# Antibody swaps against a bacterial receiver domain

The target is a bacterial cyclic-phosphate processing Receiver domain-containing protein.

Target sequence: MKVYLDDERPTPKGWHRVYWPEEAIALLQQGTVTEISLDHDLGDDAHGTGYDVVLWIEEAVATQDFQPPVIRVHSANSSARQKMESGISNIKRLSTLG

Starting antibody Fv, numbered sequentially along each chain: VH: QVQLQESGAEVMKPGASVKISCKATGYTFTIYYMEWVKQRPGHGLEWIGEILPALGRAYYNEKFKGKATFTADTSSNTAYMQLSSLTSEDSAVYYCAREDNGFDYWGQGTTLTVSS VL: DIELTQSPATLSVTPGDSVSLSCRASQSIEDYLHWYQQKSHESPRLLIKYADELMSGIPSRFSGSGSGTDFTLSINSVETEDFGMYFCQQSYKMPPTFGGGTKLEIK

The predicted pose of the binder on its target:
Amino acid sequence: MKVYLDDERPTPKGWHRVYWPEEAIALLQQGTVTEISLDHDLGDDAHGTGYDVVLWIEEAVATQDFQPPVIRVHSANSSARQKMESGISNIKRLSTLG
Amino acid sequence: QVQLQESGAEVMKPGASVKISCKATGYTFTIYYMEWVKQRPGHGLEWIGEILPALGRAYYNEKFKGKATFTADTSSNTAYMQLSSLTSEDSAVYYCAREDNGFDYWGQGTTLTVSS
Amino acid sequence: DIELTQSPATLSVTPGDSVSLSCRASQSIEDYLHWYQQKSHESPRLLIKYADELMSGIPSRFSGSGSGTDFTLSINSVETEDFGMYFCQQSYKMPPTFGGGTKLEIK
């Protein structure tokens, strides 16, 4: 399953949309997600951002031997993108240390 | 093969509540949104809302907030829609449908008649 | 909400005729337009997704076209099993909305 986390953009063909980090995380926990694409800004930062998903994956790889999907970022927020890409790089490093 | 089986027809009085079920088989129930759609003669098809069964997270068309409530039971692979404070305007056929890049599988429909 | 306007409301034809059904959106929906068939006393069935992608098991006499605001469902050589209601639906912006339908009936 390819998962698309975004609150506004139309869902790419063949992808499954979710709106909030906890929804994306619930699907990741099912073990069926092969690829995930993350926006950062979801309309209410107090509810969460796409960065919360990156942090969850990092923790899951580090502590639970979680096999991460292919992780992409589609956010237009450049500082958020840099932060998320740094986290994705960290996830890759952690998954190879296994 | 994917199948959505809805509960049977209902005849209700104004002011009552009704709960319609949709049992899913043939796919992983928890990870696809289940859609609910209303059909009345002269009003076409109206989207009521959807639920993600893995979390029980529901999203409603603004027109149906306060009218419809969605739940899901992941142990029985069954989604539910409750309609409250029924009026004659609630008389319709109600469908559940799976969302997977379109509404690709539909229940057989549940006819609700609200009459005094 | 994005409104979808289907025309004509009713289309009366003889089997073997070729027909086109129109769906017009109140704003651009790119190609996020889906077509459903509903025969008498049945639930809707998804025919075409994303304007032109024919679903598995749907006869090749059905085709779709369009993008932006103007969309067409075409049936080449209508068969008796094709009579019924046809609805368009957009998935571009929440909430999803449906057109009012076109009834395809025997002349």
């Amino acid at each position: 399953m390819k998962v698309y986390l975004d609150d506004e953009r139309p869902t790419p063909k063949g992808w499954h949309r979710v709106y909030w980090p906890e929804e994306a995380i619930a699907l990741l926990q099912q073990g069926t997600v092969t690829e995930i694409s993350l926006d950062h800004d979801l309309g209410d930062d107090a509810h969460g951002t796409g960065y919360d998903v990156v942090l969850w994956i990092e923790e899951a790889v580090a502590t639970q031997d979680f096999q991460p999907p292919v992780i992409r970022v589609h956010s237009a927020n450049s500082s958020a993108r840099q932060k998320m890409e740094s986290g994705i790089s960290n996830i890759k490093r952690l998954s190879t240390l296994g | 093969q994917v199948q959505l089986q809805e509960s049977g027809a209902e005849v209700m009085k104004p002011g009552a509540s009704v709960k319609i079920s949709c049992k899913a088989t043939g796919y992983t129930f928890t990870i696809y949104y289940m859609e609910w759609v209303k059909q009345r003669p002269g009003h076409g098809l109206e989207w009521i809302g959807e639920i993600l069964p893995a979390l029980g997270r529901a999203y409603y068309n603004e027109k149906f907030k306060g009218k419809a409530t969605f739940t899901a039971d992941t142990s029985s692979n069954t989604a539910y829609m409750q309609l409250s404070s029924l009026t004659s305007e609630d008389s319709a056929v109600y469908y559940c449908a799976r969302e997977d890049n379109g509404f690709d599988y539909w229940g057989q429909g549940t006819t609700l008649t609200v009459s005094s | 909400d994005i409104e979808l306007t289907q025309s004509p409301a009713t289309l009366s034809v003889t089997p073997g005729d070729s027909v086109s059904l129109s769906c017009r959106a109140s704003q651009s929906i790119e190609d996020y337009l889906h077509w459903y068939q509903q025969k008498s006393h049945e639930s809707p069935r998804l025919l075409i997704k994303y304007a032109d992608e024919l679903m598995s098991g749907i006869p090749s006499r059905f085709s779709g076209s369009g993008s932006g605001t103007d969309f067409t469902l075409s049936i080449n050589s209508v068969e008796t099993e094709d009579f019924g209601m046809y609805f368009c639906q957009q998935s571009y912006k929440m909430p999803p909305t449906f057109g009012g339908g076109t009834k395809l009936e025997i002349k």

None of these antibodies has been made or assayed, so every structure and binding effect is a prediction.

## CDR-H2 and CDR-L1

Heavy-chain E50Y is predicted to be very harmful relative to the starting design, which serves as the baseline. The CDR-H2 glutamate only grazes target Y19, yet with tyrosine in its place the antibody has no reliable modelled pose. The ring may be too bulky or the acid may be needed, but so faint a contact does not explain the loss.

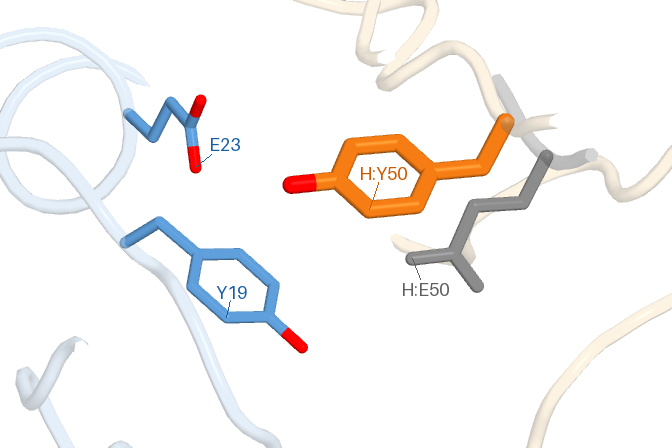
Heavy-chain E50Y near target Y19 and E23, with the old side chain gray, the new one orange and target residues blue. The close-ups each come from a single predicted structure, whose polar contacts are dashed; the discussion ignores those that don't recur across predictions.

Light-chain D31S, in CDR-L1, is predicted to be harmless but brings no gain. The aspartate's salt bridge with target K13 becomes a serine hydrogen bond. Light-chain E53 now pairs with that lysine, which may compensate, and heavy-chain Y33 settles against target Y19. The baseline keeps D31.

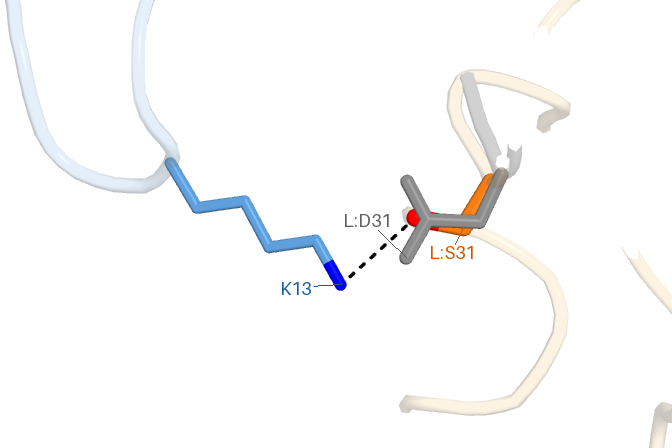
Light-chain D31S beside target K13.

Heavy-chain L52I is expected to reduce affinity. In CDR-H2, leucine rests against E23 and L27 of the target's helix, whereas isoleucine only brushes E23. Heavy-chain R57 also loses its salt bridge to E23, and heavy-chain Y32 leaves target M1. Branching nearer the backbone probably costs the side chain its reach, and the swap is dropped.

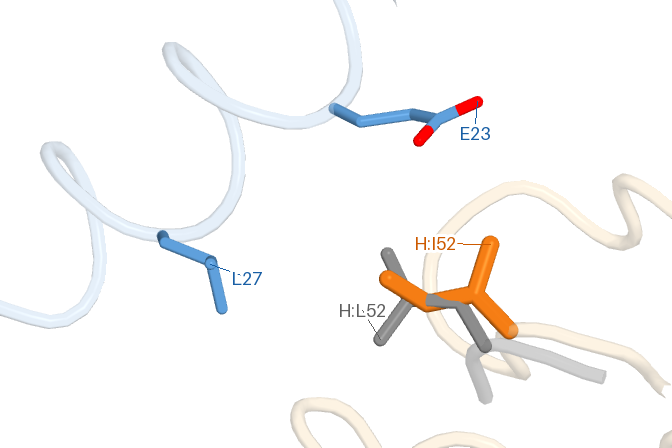
Heavy-chain L52I with target E23 and L27.

## Around target Y19 and E23

With heavy-chain Y33M, in CDR-H1, the modelled interaction gets stronger. Tyrosine donates a hydrogen bond to target E23, while methionine gives that up and lies against target Y19. A flexible, nonpolar chain on the aromatic ring seems worth more here than the polar link. M33 joins the baseline.

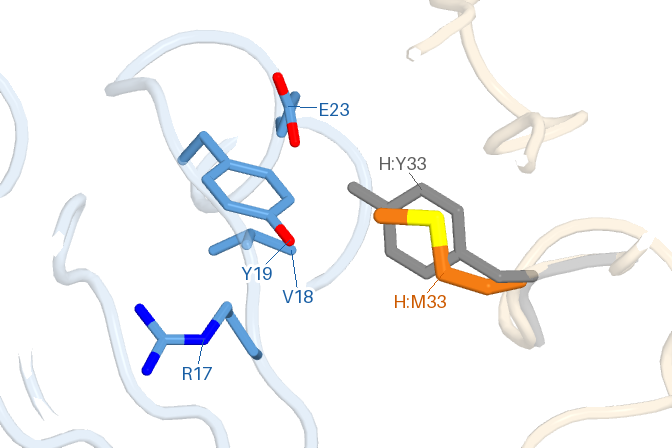
Heavy-chain Y33M among target R17, V18, Y19 and E23.

Heavy-chain Y59L is predicted to weaken binding. This CDR-H2 tyrosine sits against target Y19 and E23 and hydrogen-bonds to the glutamate. Leucine keeps only the Y19 contact, suggesting that nonpolar packing alone is not enough here. Y59 stays.

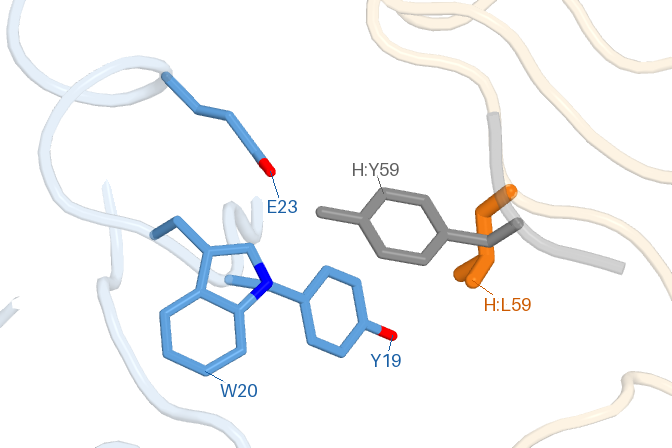
Heavy-chain Y59L with target Y19, W20 and E23.

Heavy-chain Y59T is predicted to destabilize the complex. Threonine has a hydroxyl, but it makes no bond to target E23 and hardly reaches Y19. Tyrosine's advantage probably lies in holding its hydroxyl at the far end of a ring that also packs, so the baseline retains it.

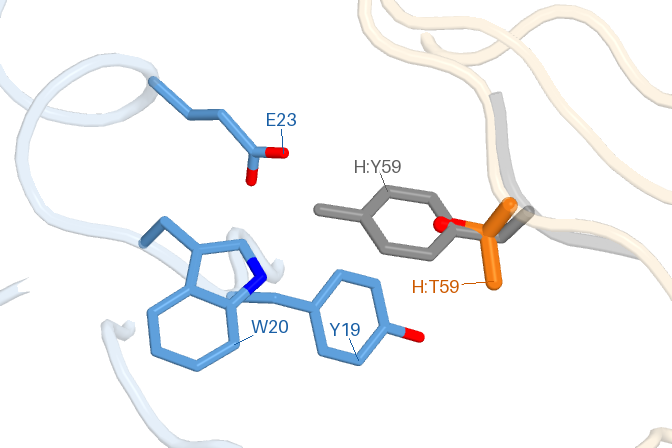
Heavy-chain Y59T with target Y19, W20 and E23.

Heavy-chain R57H, in CDR-H2, is expected to enhance affinity. Arginine forms salt bridges with target E22 and E23 and leans on E23. Histidine lies against both glutamates and hydrogen-bonds to E23, while heavy-chain Y59 stops packing on that residue. Exposed salt bridges compete with water and restrain a long side chain, which may be why a compact polar ring does better. H57 is carried forward.

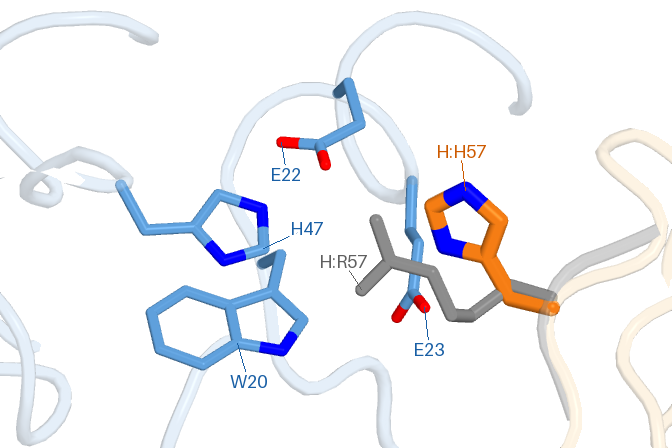
Heavy-chain R57H with target W20, E22, E23 and H47.

## The target segment from G14 to Y19

For heavy-chain N101L, in CDR-H3, the modelled interaction gets weaker. Asparagine rests on target G14 and hydrogen-bonds to the backbone of G14 and W15. Leucine spreads over G14, W15 and H16 but cannot make those bonds. It likely covers polar backbone groups without satisfying them, and N101 remains.

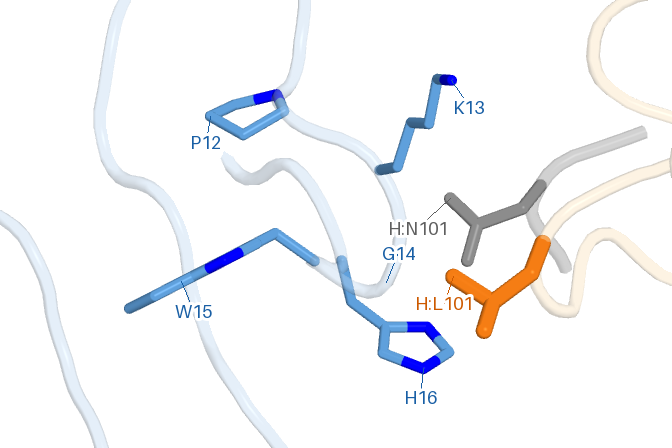
Heavy-chain N101L along target P12, K13, G14, W15 and H16.

Heavy-chain E50G is predicted to weaken binding sharply. In the current baseline, the glutamate hydrogen-bonds to target Y19, while glycine has no lasting contact with the target. Heavy-chain M33 also comes away from Y19, and heavy-chain L52 from target L27. E50, which is kept, appears to help seat its neighbors.

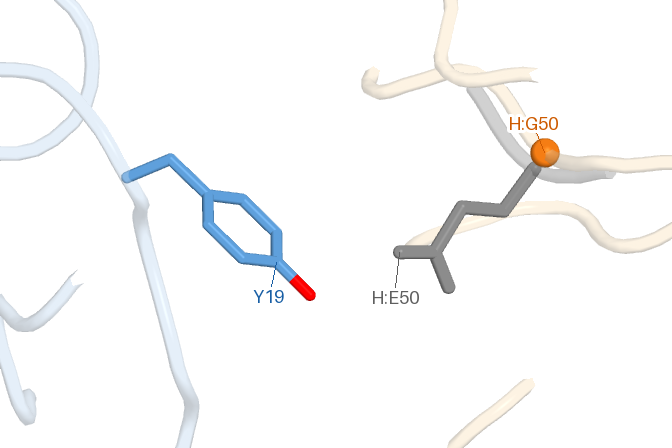
Heavy-chain E50G near target Y19.

Light-chain M94E, in CDR-L3, is expected to leave affinity about the same. Methionine skims target Y19, and glutamate forms a hydrogen bond with it. The cost of drawing a charge out of water may cancel the new bond. The swap is not adopted.

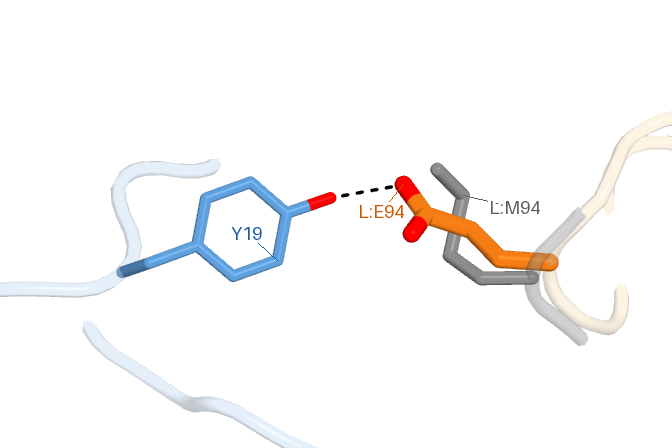
Light-chain M94E near target Y19.

Heavy-chain Y59L, now on the baseline carrying M33 and H57, is predicted to be harmful. Leucine preserves the packing against target Y19 but gives up the hydrogen bond to E23. That bond seems to matter even with H57 engaging the same glutamate, so Y59 stays.

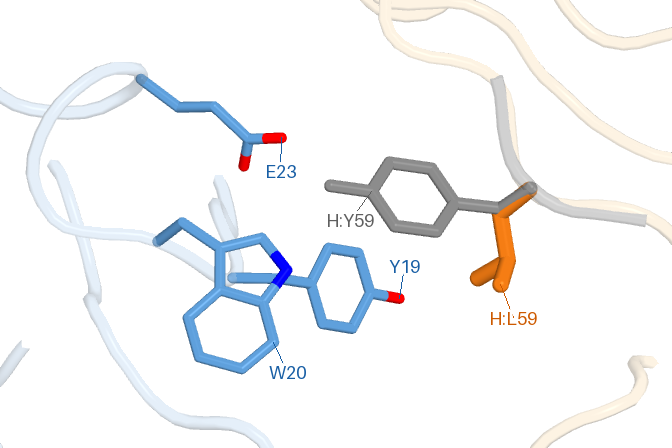
Heavy-chain Y59L beside target Y19, W20 and E23.

Heavy-chain E50V is predicted to destabilize the complex severely and is discarded. Valine loses the hydrogen bond to target Y19 and finds no stable contact of its own. Heavy-chain I31, Y32 and M33 slip off target Q30, M1 and Y19, respectively, although heavy-chain T30 gains a hydrogen bond to Q30 and L52 meets target V18. Since large, small and branched replacements all fare badly, the carboxylate itself probably matters.

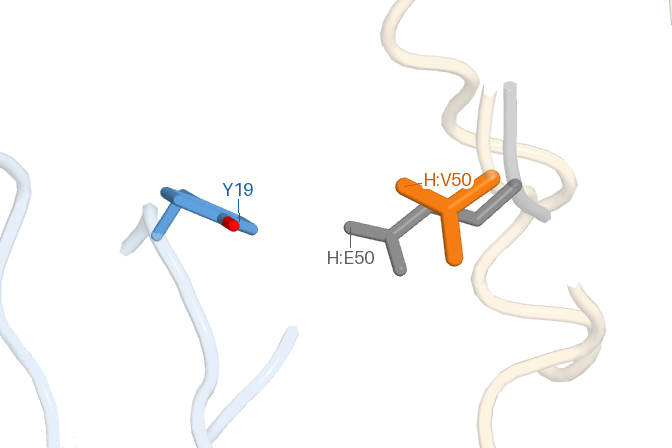
Heavy-chain E50V near target Y19.

## The target helix and K13

Heavy-chain L52F is predicted to strengthen binding. Phenylalanine keeps leucine's contacts with target E23 and L27 and adds A26. Nearby, heavy-chain T30 hydrogen-bonds to target Q30, while heavy-chain I31 leaves Q30 and Y32 leaves target M1. Taken with the isoleucine mutant, this suggests that the position rewards reach and broad coverage of the helix. F52 enters the baseline.

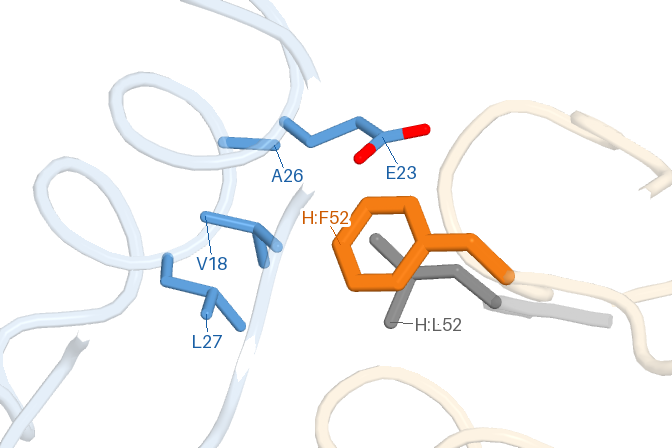
Heavy-chain L52F with target V18, E23, A26 and L27.

Heavy-chain I31G, in CDR-H1, is predicted to be harmless, with no clear benefit. Isoleucine rests on target M1 and L27, whereas glycine only grazes these and Q30. The backbone of heavy-chain T30 gains a hydrogen bond to Q30, which may offset the lost packing, or that packing may contribute little. The baseline keeps I31.

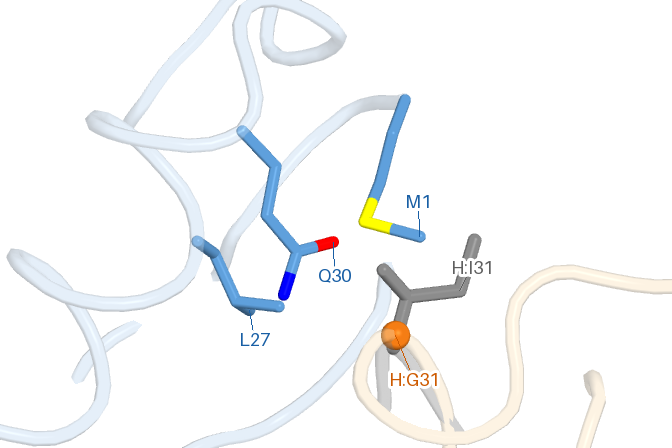
Heavy-chain I31G with target M1, L27 and Q30.

Light-chain Y50W, in CDR-L2, leaves the modelled interaction essentially unchanged. Both rings lie against target K13, and the larger one finds no new partner. Tyrosine apparently offers all the surface this lysine can use, and it is retained.

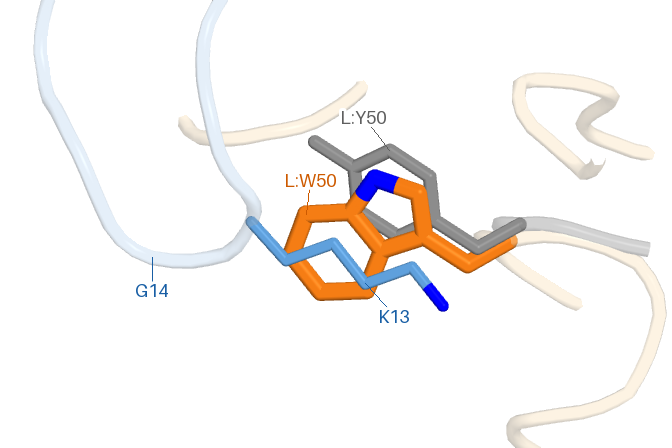
Light-chain Y50W beside target K13 and G14.

## What the target wants

The best design carries heavy-chain Y33M, R57H and L52F, and is predicted to bind far better than the start, with a confidently modelled interface.

Its sequence: VH: QVQLQESGAEVMKPGASVKISCKATGYTFTIYMMEWVKQRPGHGLEWIGEIFPALGHAYYNEKFKGKATFTADTSSNTAYMQLSSLTSEDSAVYYCAREDNGFDYWGQGTTLTVSS VL: DIELTQSPATLSVTPGDSVSLSCRASQSIEDYLHWYQQKSHESPRLLIKYADELMSGIPSRFSGSGSGTDFTLSINSVETEDFGMYFCQQSYKMPPTFGGGTKLEIK

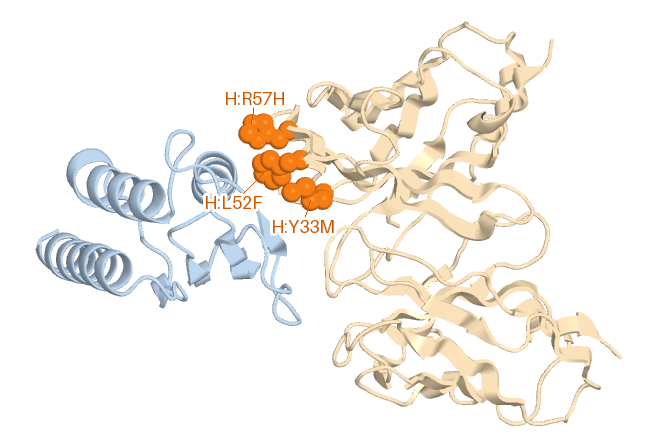
The final complex, with the target pale blue, the antibody pale orange and the side chains that differ from the start as orange spheres.

The predictions favor an interface built around target Y19 and the helix from E22 to L27. At Y19, they favor the hydrogen-bonding glutamate at heavy-chain 50, the most sensitive position tried, and a flexible nonpolar methionine at heavy-chain 33. Along the helix, they favor a broad aromatic ring at heavy-chain 52, histidine over arginine at 57, and a tyrosine at 59 that bonds to target E23 while resting on Y19 and W20. The backbone of target G14 and W15 is better served by a polar amide at heavy-chain 101 than by leucine.

Heavy-chain 31 and light-chain 31, 50 and 94 tolerate the swaps tried without gaining from them. Heavy-chain L55 on the helix and light-chain Y32 and Y92 near target P10 also make contact, but their importance is untested. The predictions argue against replacing heavy-chain E50, branching close to the backbone at heavy-chain 52, and shortening heavy-chain 59. They also caution against judging a swap by its bonds alone, since giving up a hydrogen bond or salt bridge can help, and adding one can change nothing.